Client: The target is translin from archaeon GW2011_AR17: MKDLKRESETGIEDTAIQEYVEASCFYHFLQNKKIPNYTELGVDINSYLMGLCDLTGELLRKAVKDVIEHKYESARDISMVVEEIYGLFLQLDLRNGPLRQKSDSIKWNLQKLEHLLLDISRK

The starting minibinder is: SEEEEVEELREAIEVSFRAYRELQRAKRRGEGSSDEDLERALQRLIRAIRRLLIVLARLSDVSEDEEQ

Structure prediction before any mutation:
Amino acid sequence: MKDLKRESETGIEDTAIQEYVEASCFYHFLQNKKIPNYTELGVDINSYLMGLCDLTGELLRKAVKDVIEHKYESARDISMVVEEIYGLFLQLDLRNGPLRQKSDSIKWNLQKLEHLLLDISRK
Amino acid sequence: SEEEEVEELREAIEVSFRAYRELQRAKRRGEGSSDEDLERALQRLIRAIRRLLIVLARLSDVSEDEEQ
């Protein structure tokens, strides 16, 4: 019982840190178009990188919303930051594991953003 | 407004961080702490995360436009 309870707490704690990273980065991007690093957030690097993967999905959803609202400059800013995140992950040369698997979504999200921007540029 | 939703996000982030810190404090007090204190801290964290996710989705969800 004690081991199961501790495992549940650890899983929730990991989720909490990752969501905190995602939300904090999203908030700071909305405020000043910048993503804080892991030391500014006070989190370990693995949780930070896991949160960044999820962030790119939320940023894609925000970009779609912004395009519908005719906020095209915001959508371009989003594409630029997701491209920077993707470049970071390429340099990390991640090995197989949960982080590598989660990071595969970044390329997919960036491709969707590029299609979105292409659509608005043809107008 | 988006400004109000952004402020709500900031508040939800702070609540989540505090709940996490309270859980960490409850775990460090193992001696003398009851399982009830730990469970209470865990439930606060779960609730804080759920609120955080809701606020985040409102900022990025297209359906928010239909209310205007």

Consultant: All structures and binding outcomes here come from computational prediction, not from measurement.

Client: What does p.Leu56Lys do in the binder's second helix?

Consultant: It is predicted to be beneficial, and becomes the reference. Leucine lies against the target's Glu22, Ala23, Phe26 and Glu58. Lysine keeps most of that contact and adds salt bridges to the target's Glu19 and Glu22. A long carbon chain with a positive tip probably suits an aromatic patch edged with acids.

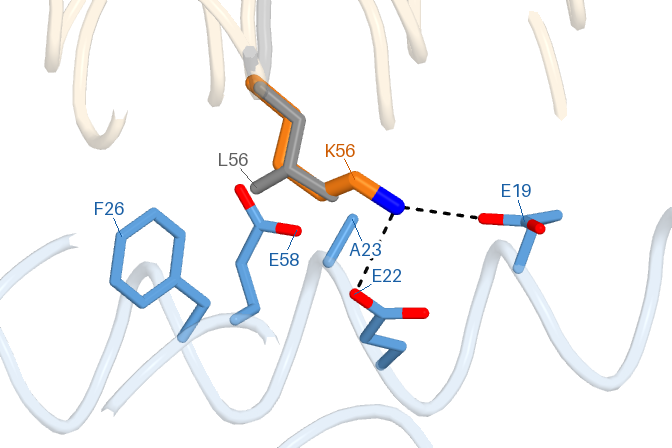
p.Leu56Lys, with the old side chain gray, the new one orange, and target Glu19, Glu22, Ala23, Phe26 and Glu58 blue. The close-ups each come from a single predicted structure, whose polar contacts are dashed; the text follows the consensus of the predictions, so the two can differ.

Client: And p.Val6Ile/p.Ile13Leu/p.Phe17Glu, in the first helix?

Consultant: The prediction is neutral, so the reference stays. Ile6 loses the target's Gln31, Leu13 additionally reaches its Ser24, and Glu17 touches its Tyr20 as phenylalanine did. Some binder contacts with the target's Glu13 disappear, so gains and losses may cancel.

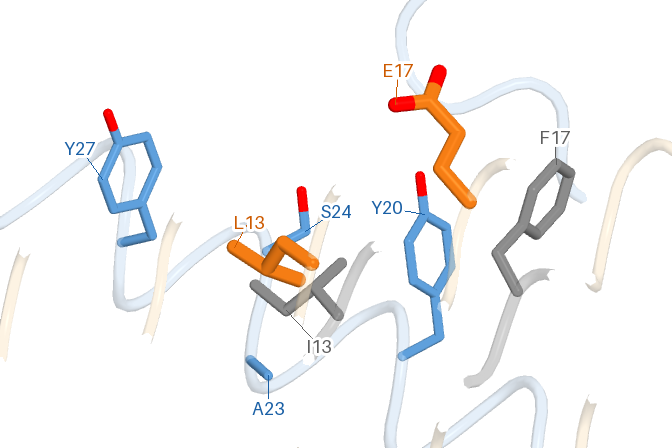
p.Ile13Leu and p.Phe17Glu beside target Tyr20, Ala23, Ser24 and Tyr27.

Client: How does p.Arg10Phe/p.Ser60Trp/p.Asp61Trp fare?

Consultant: It is predicted to be strongly deleterious, with no reliable placement of the binder. In the reference, Arg10 rests on the target's Tyr27, Ser60 hydrogen-bonds to its Glu58, and Asp61 grazes its Arg61 and Lys65. Large rings may crowd the end of the second helix, but this mutant cannot single out a change.

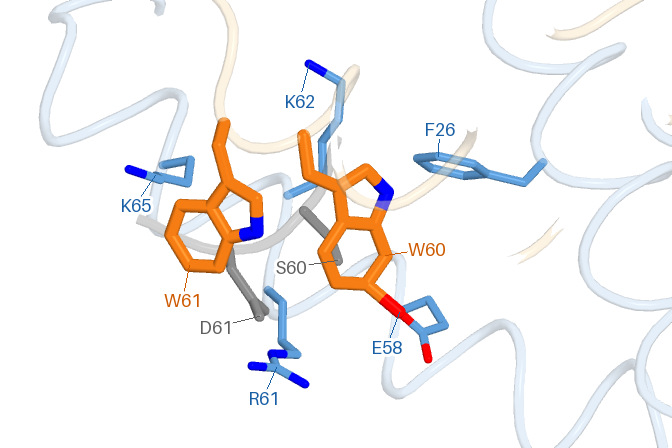
p.Ser60Trp and p.Asp61Trp near target Phe26, Glu58, Arg61, Lys62 and Lys65.

Client: What about p.Leu52Val/p.Asp61His/p.Glu66Tyr?

Consultant: This mutant is predicted to be neutral and is set aside. The shorter Val52 keeps the target's Glu19 but loses Ala23, while His61 settles against the target's Arg61. Binder position 66 makes no lasting contact either way.

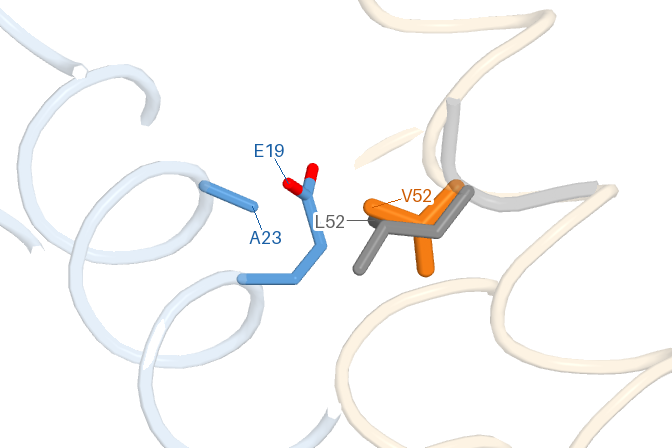
p.Leu52Val beside target Glu19 and Ala23.

Client: Next is p.Glu5Arg/p.Glu39Leu/p.Arg58Trp.

Consultant: A strongly deleterious effect is predicted, and the complex has no dependable arrangement. In the reference, Glu39 pairs with the target's Lys5, Glu5 brushes its Lys65, and the backbone of Arg58 hydrogen-bonds to that same Lys65. Removing two acids near lysines could contribute, as could tryptophan's bulk.

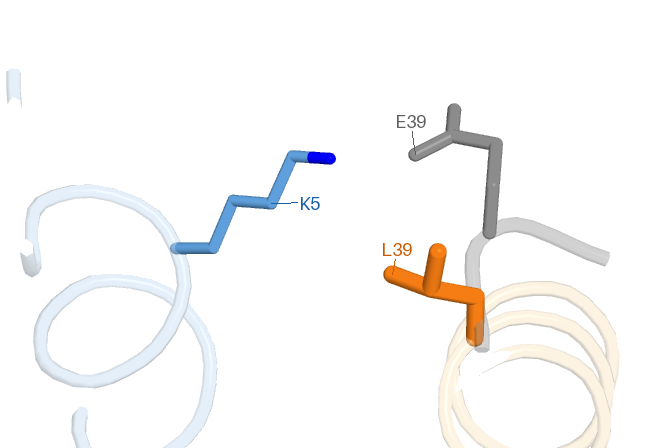
p.Glu39Leu near target Lys5.

Client: What happens with p.Leu23Glu/p.Lys27Gln/p.Leu38Lys?

Consultant: These changes are predicted to be strongly deleterious, leaving the binder's position uncertain. In the reference, Leu23 and Lys27 meet the target's Glu13, the lysine through a salt bridge, and Leu38 touches its Glu9. Removing a positive partner while adding an acid plausibly makes the area around Glu13 repulsive.

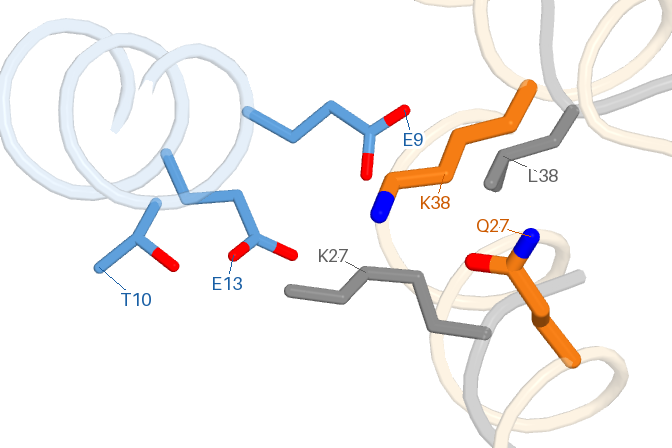
p.Lys27Gln and p.Leu38Lys, laid onto the reference pose, near target Glu9, Thr10 and Glu13.

Client: And p.Val6Trp/p.Lys27Asp/p.Leu45Val?

Consultant: The combination is predicted to be deleterious. Trp6 adds the target's Phe26 to valine's contacts, but Val45 loses its Ala16. Asp27 trades the salt bridge with the target's Glu13 for one with Arg6, and sits near the like charges of Glu9 and Glu13. That repulsion may outweigh the extra aromatic contact.

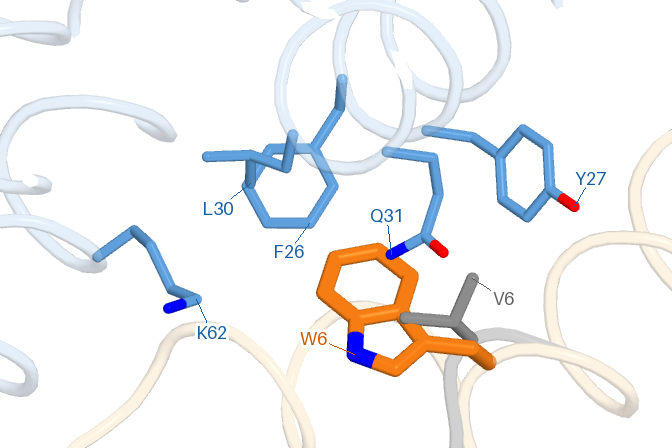
p.Val6Trp among target Phe26, Tyr27, Leu30, Gln31 and Lys62.

Client: What comes of p.Leu9Val/p.Asp35Ala/p.Leu38Tyr?

Consultant: It is predicted to be strongly deleterious. Val9 still touches the target's Tyr27, and Tyr38 adds a hydrogen bond to its Glu13, but Ala35 gives up the salt bridge to its Lys2. The binder shifts, and its Glu2 loses salt bridges to the target's Lys62 and Lys71. One new hydrogen bond apparently cannot compensate.

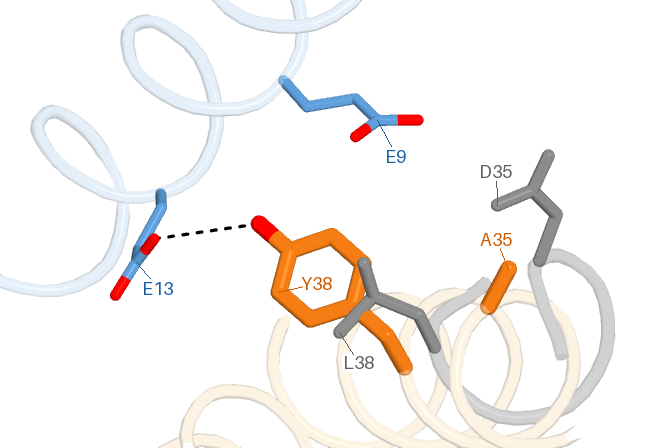
p.Leu38Tyr and p.Asp35Ala, with the old binder laid onto the new pose, and target Glu9 and Glu13.

Client: Does p.Ser33Thr matter?

Consultant: It is predicted to be neutral and is not kept. Neither residue makes a lasting target contact from this loop between the binder's helices, so an extra methyl group probably has little to affect.

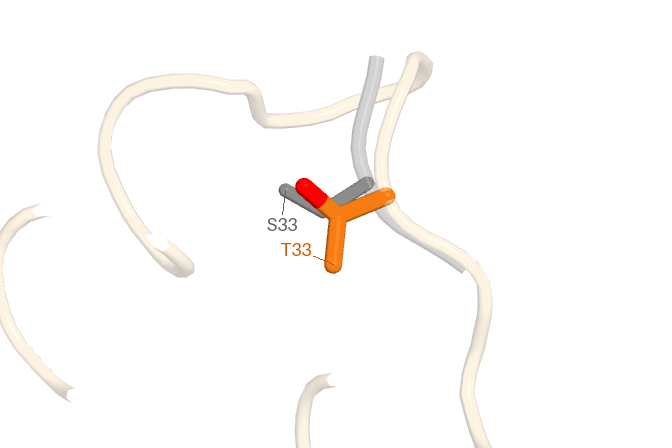
p.Ser33Thr, with no target residue close enough to draw.

Client: How about p.Tyr20Glu/p.Lys27Trp/p.Leu59Met?

Consultant: The prediction is strongly deleterious, without a trustworthy bound arrangement. In the reference, the binder's Tyr20 covers the target's Glu13 and Ile17, Lys27 pairs with Glu13, and Leu59 meets the target's Phe26 and Leu30. Again an acid arrives near Glu13 as its positive partner leaves, though the individual effects are unresolved.

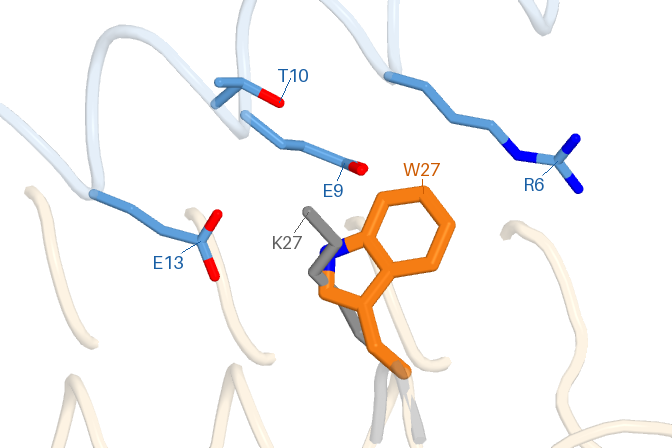
p.Lys27Trp, laid onto the reference pose, near target Arg6, Glu9, Thr10 and Glu13.

Client: What does p.Val62Pro do?

Consultant: A neutral effect is predicted, and the reference stands. Proline touches the target's Lys65 and Ile68 just as valine does. Its ring restricts the backbone, which is likely tolerable in a loop beyond the second helix.

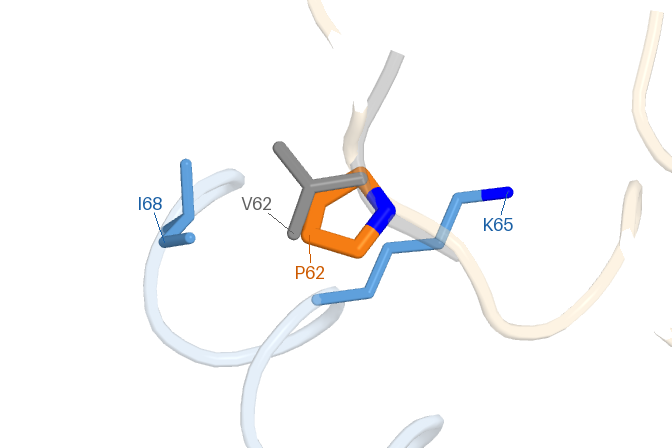
p.Val62Pro beside target Lys65 and Ile68.

Client: And p.Asp35Ile?

Consultant: This change is predicted to be deleterious. Aspartate forms a salt bridge with the target's Lys2, whereas isoleucine finds no steady partner. Alanine lost the same bridge earlier, which suggests that the negative charge is useful here.

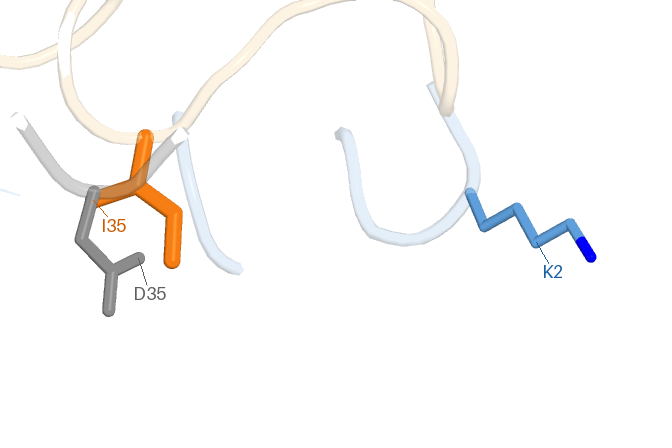
p.Asp35Ile near target Lys2.

Client: What about p.Arg58Val/p.Leu59Gln/p.Ser60Leu?

Consultant: Together they are predicted to be strongly deleterious. Binder positions 58 and 59 both lose their backbone hydrogen bonds to the target's Lys65, and Gln59 keeps its Phe26 but loses Leu30. Leu60 reaches Phe26 but cannot donate serine's hydrogen bond to the target's Glu58. The binder's Glu2 also loses its salt bridges, so a whole polar network seems disturbed.

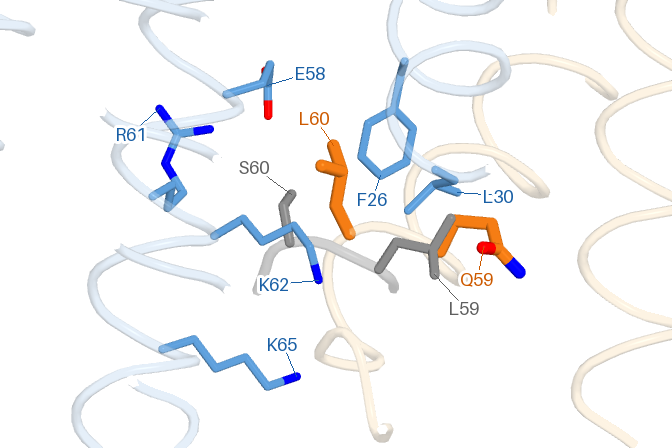
p.Ser60Leu and p.Leu59Gln near target Phe26, Leu30, Glu58, Arg61, Lys62 and Lys65.

Client: And p.Ser60Trp by itself?

Consultant: Even alone, it is predicted to be strongly deleterious. Tryptophan gains the target's Phe26 but loses the hydrogen bond to its Glu58, and the binder's Glu2 again loses its salt bridges. With the leucine mutant, this suggests a site suited to a small polar residue. The change could also account for the earlier mutant containing it.

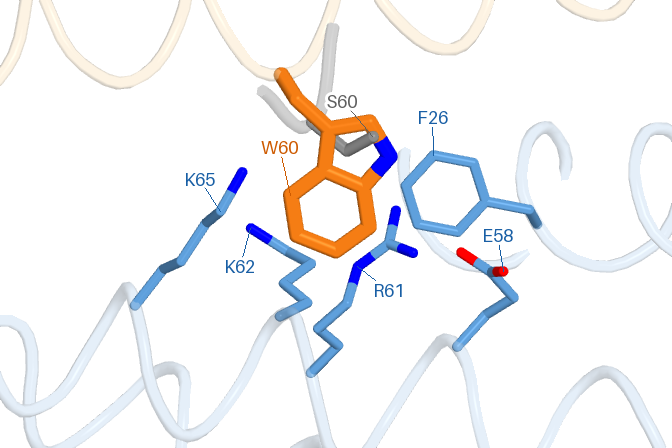
p.Ser60Trp, with the old binder laid onto the new pose, near target Phe26, Glu58, Arg61, Lys62 and Lys65.

Client: How does p.Ile13Leu/p.Phe17Lys/p.Leu45Phe fare?

Consultant: It is predicted to be beneficial, and all three changes join Lys56 in the new reference. Leu13 adds the target's Ser24, Lys17 keeps contact with its Tyr20, and Phe45 retains its Ala16 while exchanging Ile12 for Ile17. The larger ring may fill that nonpolar patch better, and lysine may suit the generally acidic face. Leu13 also appeared in a neutral mutant, but no change here is isolated.

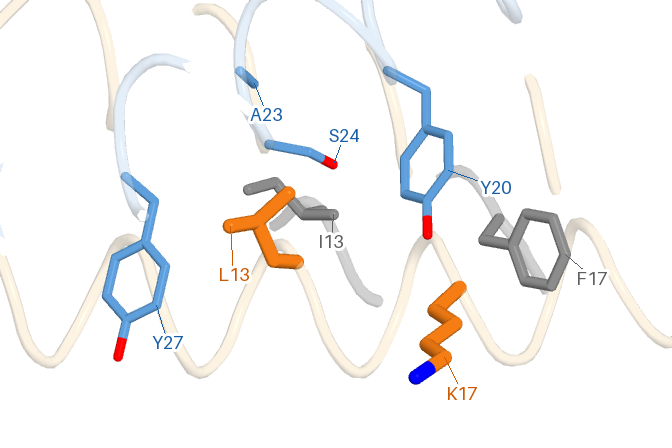
p.Ile13Leu and p.Phe17Lys beside target Tyr20, Ala23, Ser24 and Tyr27.

Client: What does p.Leu59Val do on that background?

Consultant: It is predicted to be neutral, so leucine stays. Valine preserves the contact with the target's Phe26 and the backbone hydrogen bond to its Lys65, and also touches Lys62. A smaller hydrophobic residue seems sufficient.

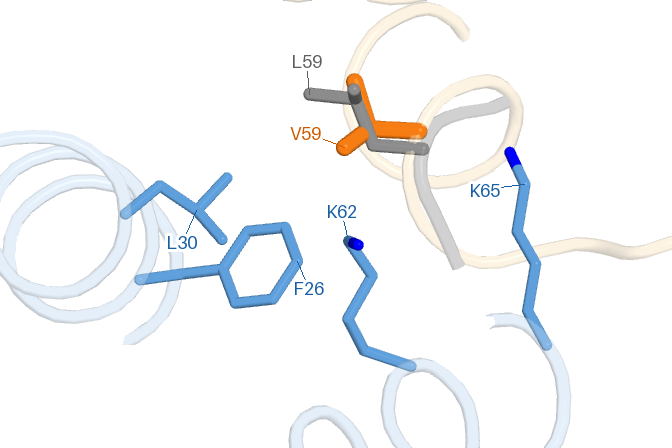
p.Leu59Val near target Phe26, Leu30, Lys62 and Lys65.

Client: And p.Leu23Glu alone?

Consultant: The predicted effect is strongly deleterious. Leucine lies against the target's Glu13, whereas glutamate holds no steady contact and the binder sits differently. Charge repulsion is a plausible cause, as is weaker hydrophobic packing between the binder's own helices.

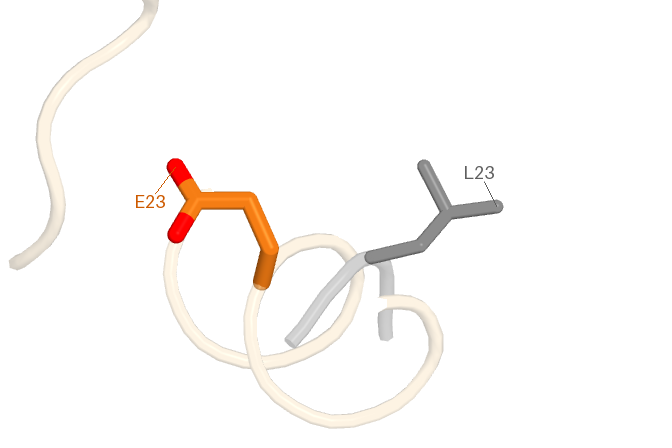
p.Leu23Glu, with the old binder laid onto the new pose and no target residue close enough to draw.

Client: Which design is best overall?

Consultant: The reference carrying p.Ile13Leu/p.Phe17Lys/p.Leu45Phe/p.Leu56Lys is predicted to be far better than the start, with a confidently modelled interface.

Its sequence is: SEEEEVEELREALEVSKRAYRELQRAKRRGEGSSDEDLERALQRFIRAIRRLLIVKARLSDVSEDEEQ

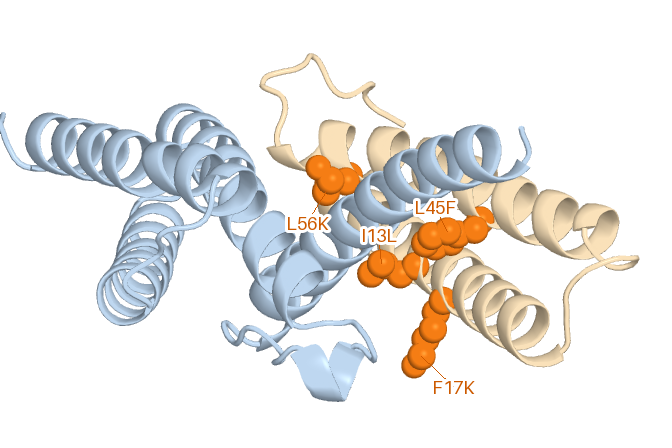
The final complex, with the target pale blue, the binder pale orange, and side chains that differ from the start as orange spheres.

Client: What does this target want from a binder?

Consultant: The predictions favor a largely hydrophobic center with well-matched charges around it. Binder Val6, Leu9 and Leu13 cover the target's Tyr27, Phe45 and Ile49 cover its Ala16, and leucine or valine at binder position 59 meets its Phe26.

They favor lysine at binder position 56, by the target's Glu22 and Glu58, and keeping Leu23 and Lys27 by its Glu13. The binder's acidic Glu2 and Asp35 appear worth retaining for the target's lysines, as do small, polar Ser60 and the neighboring backbone hydrogen bonds to the target's Lys65.

They disfavor acids near the target's Glu13, bulk at binder position 60, and giving up a salt bridge or hydrogen bond merely to add hydrophobic surface.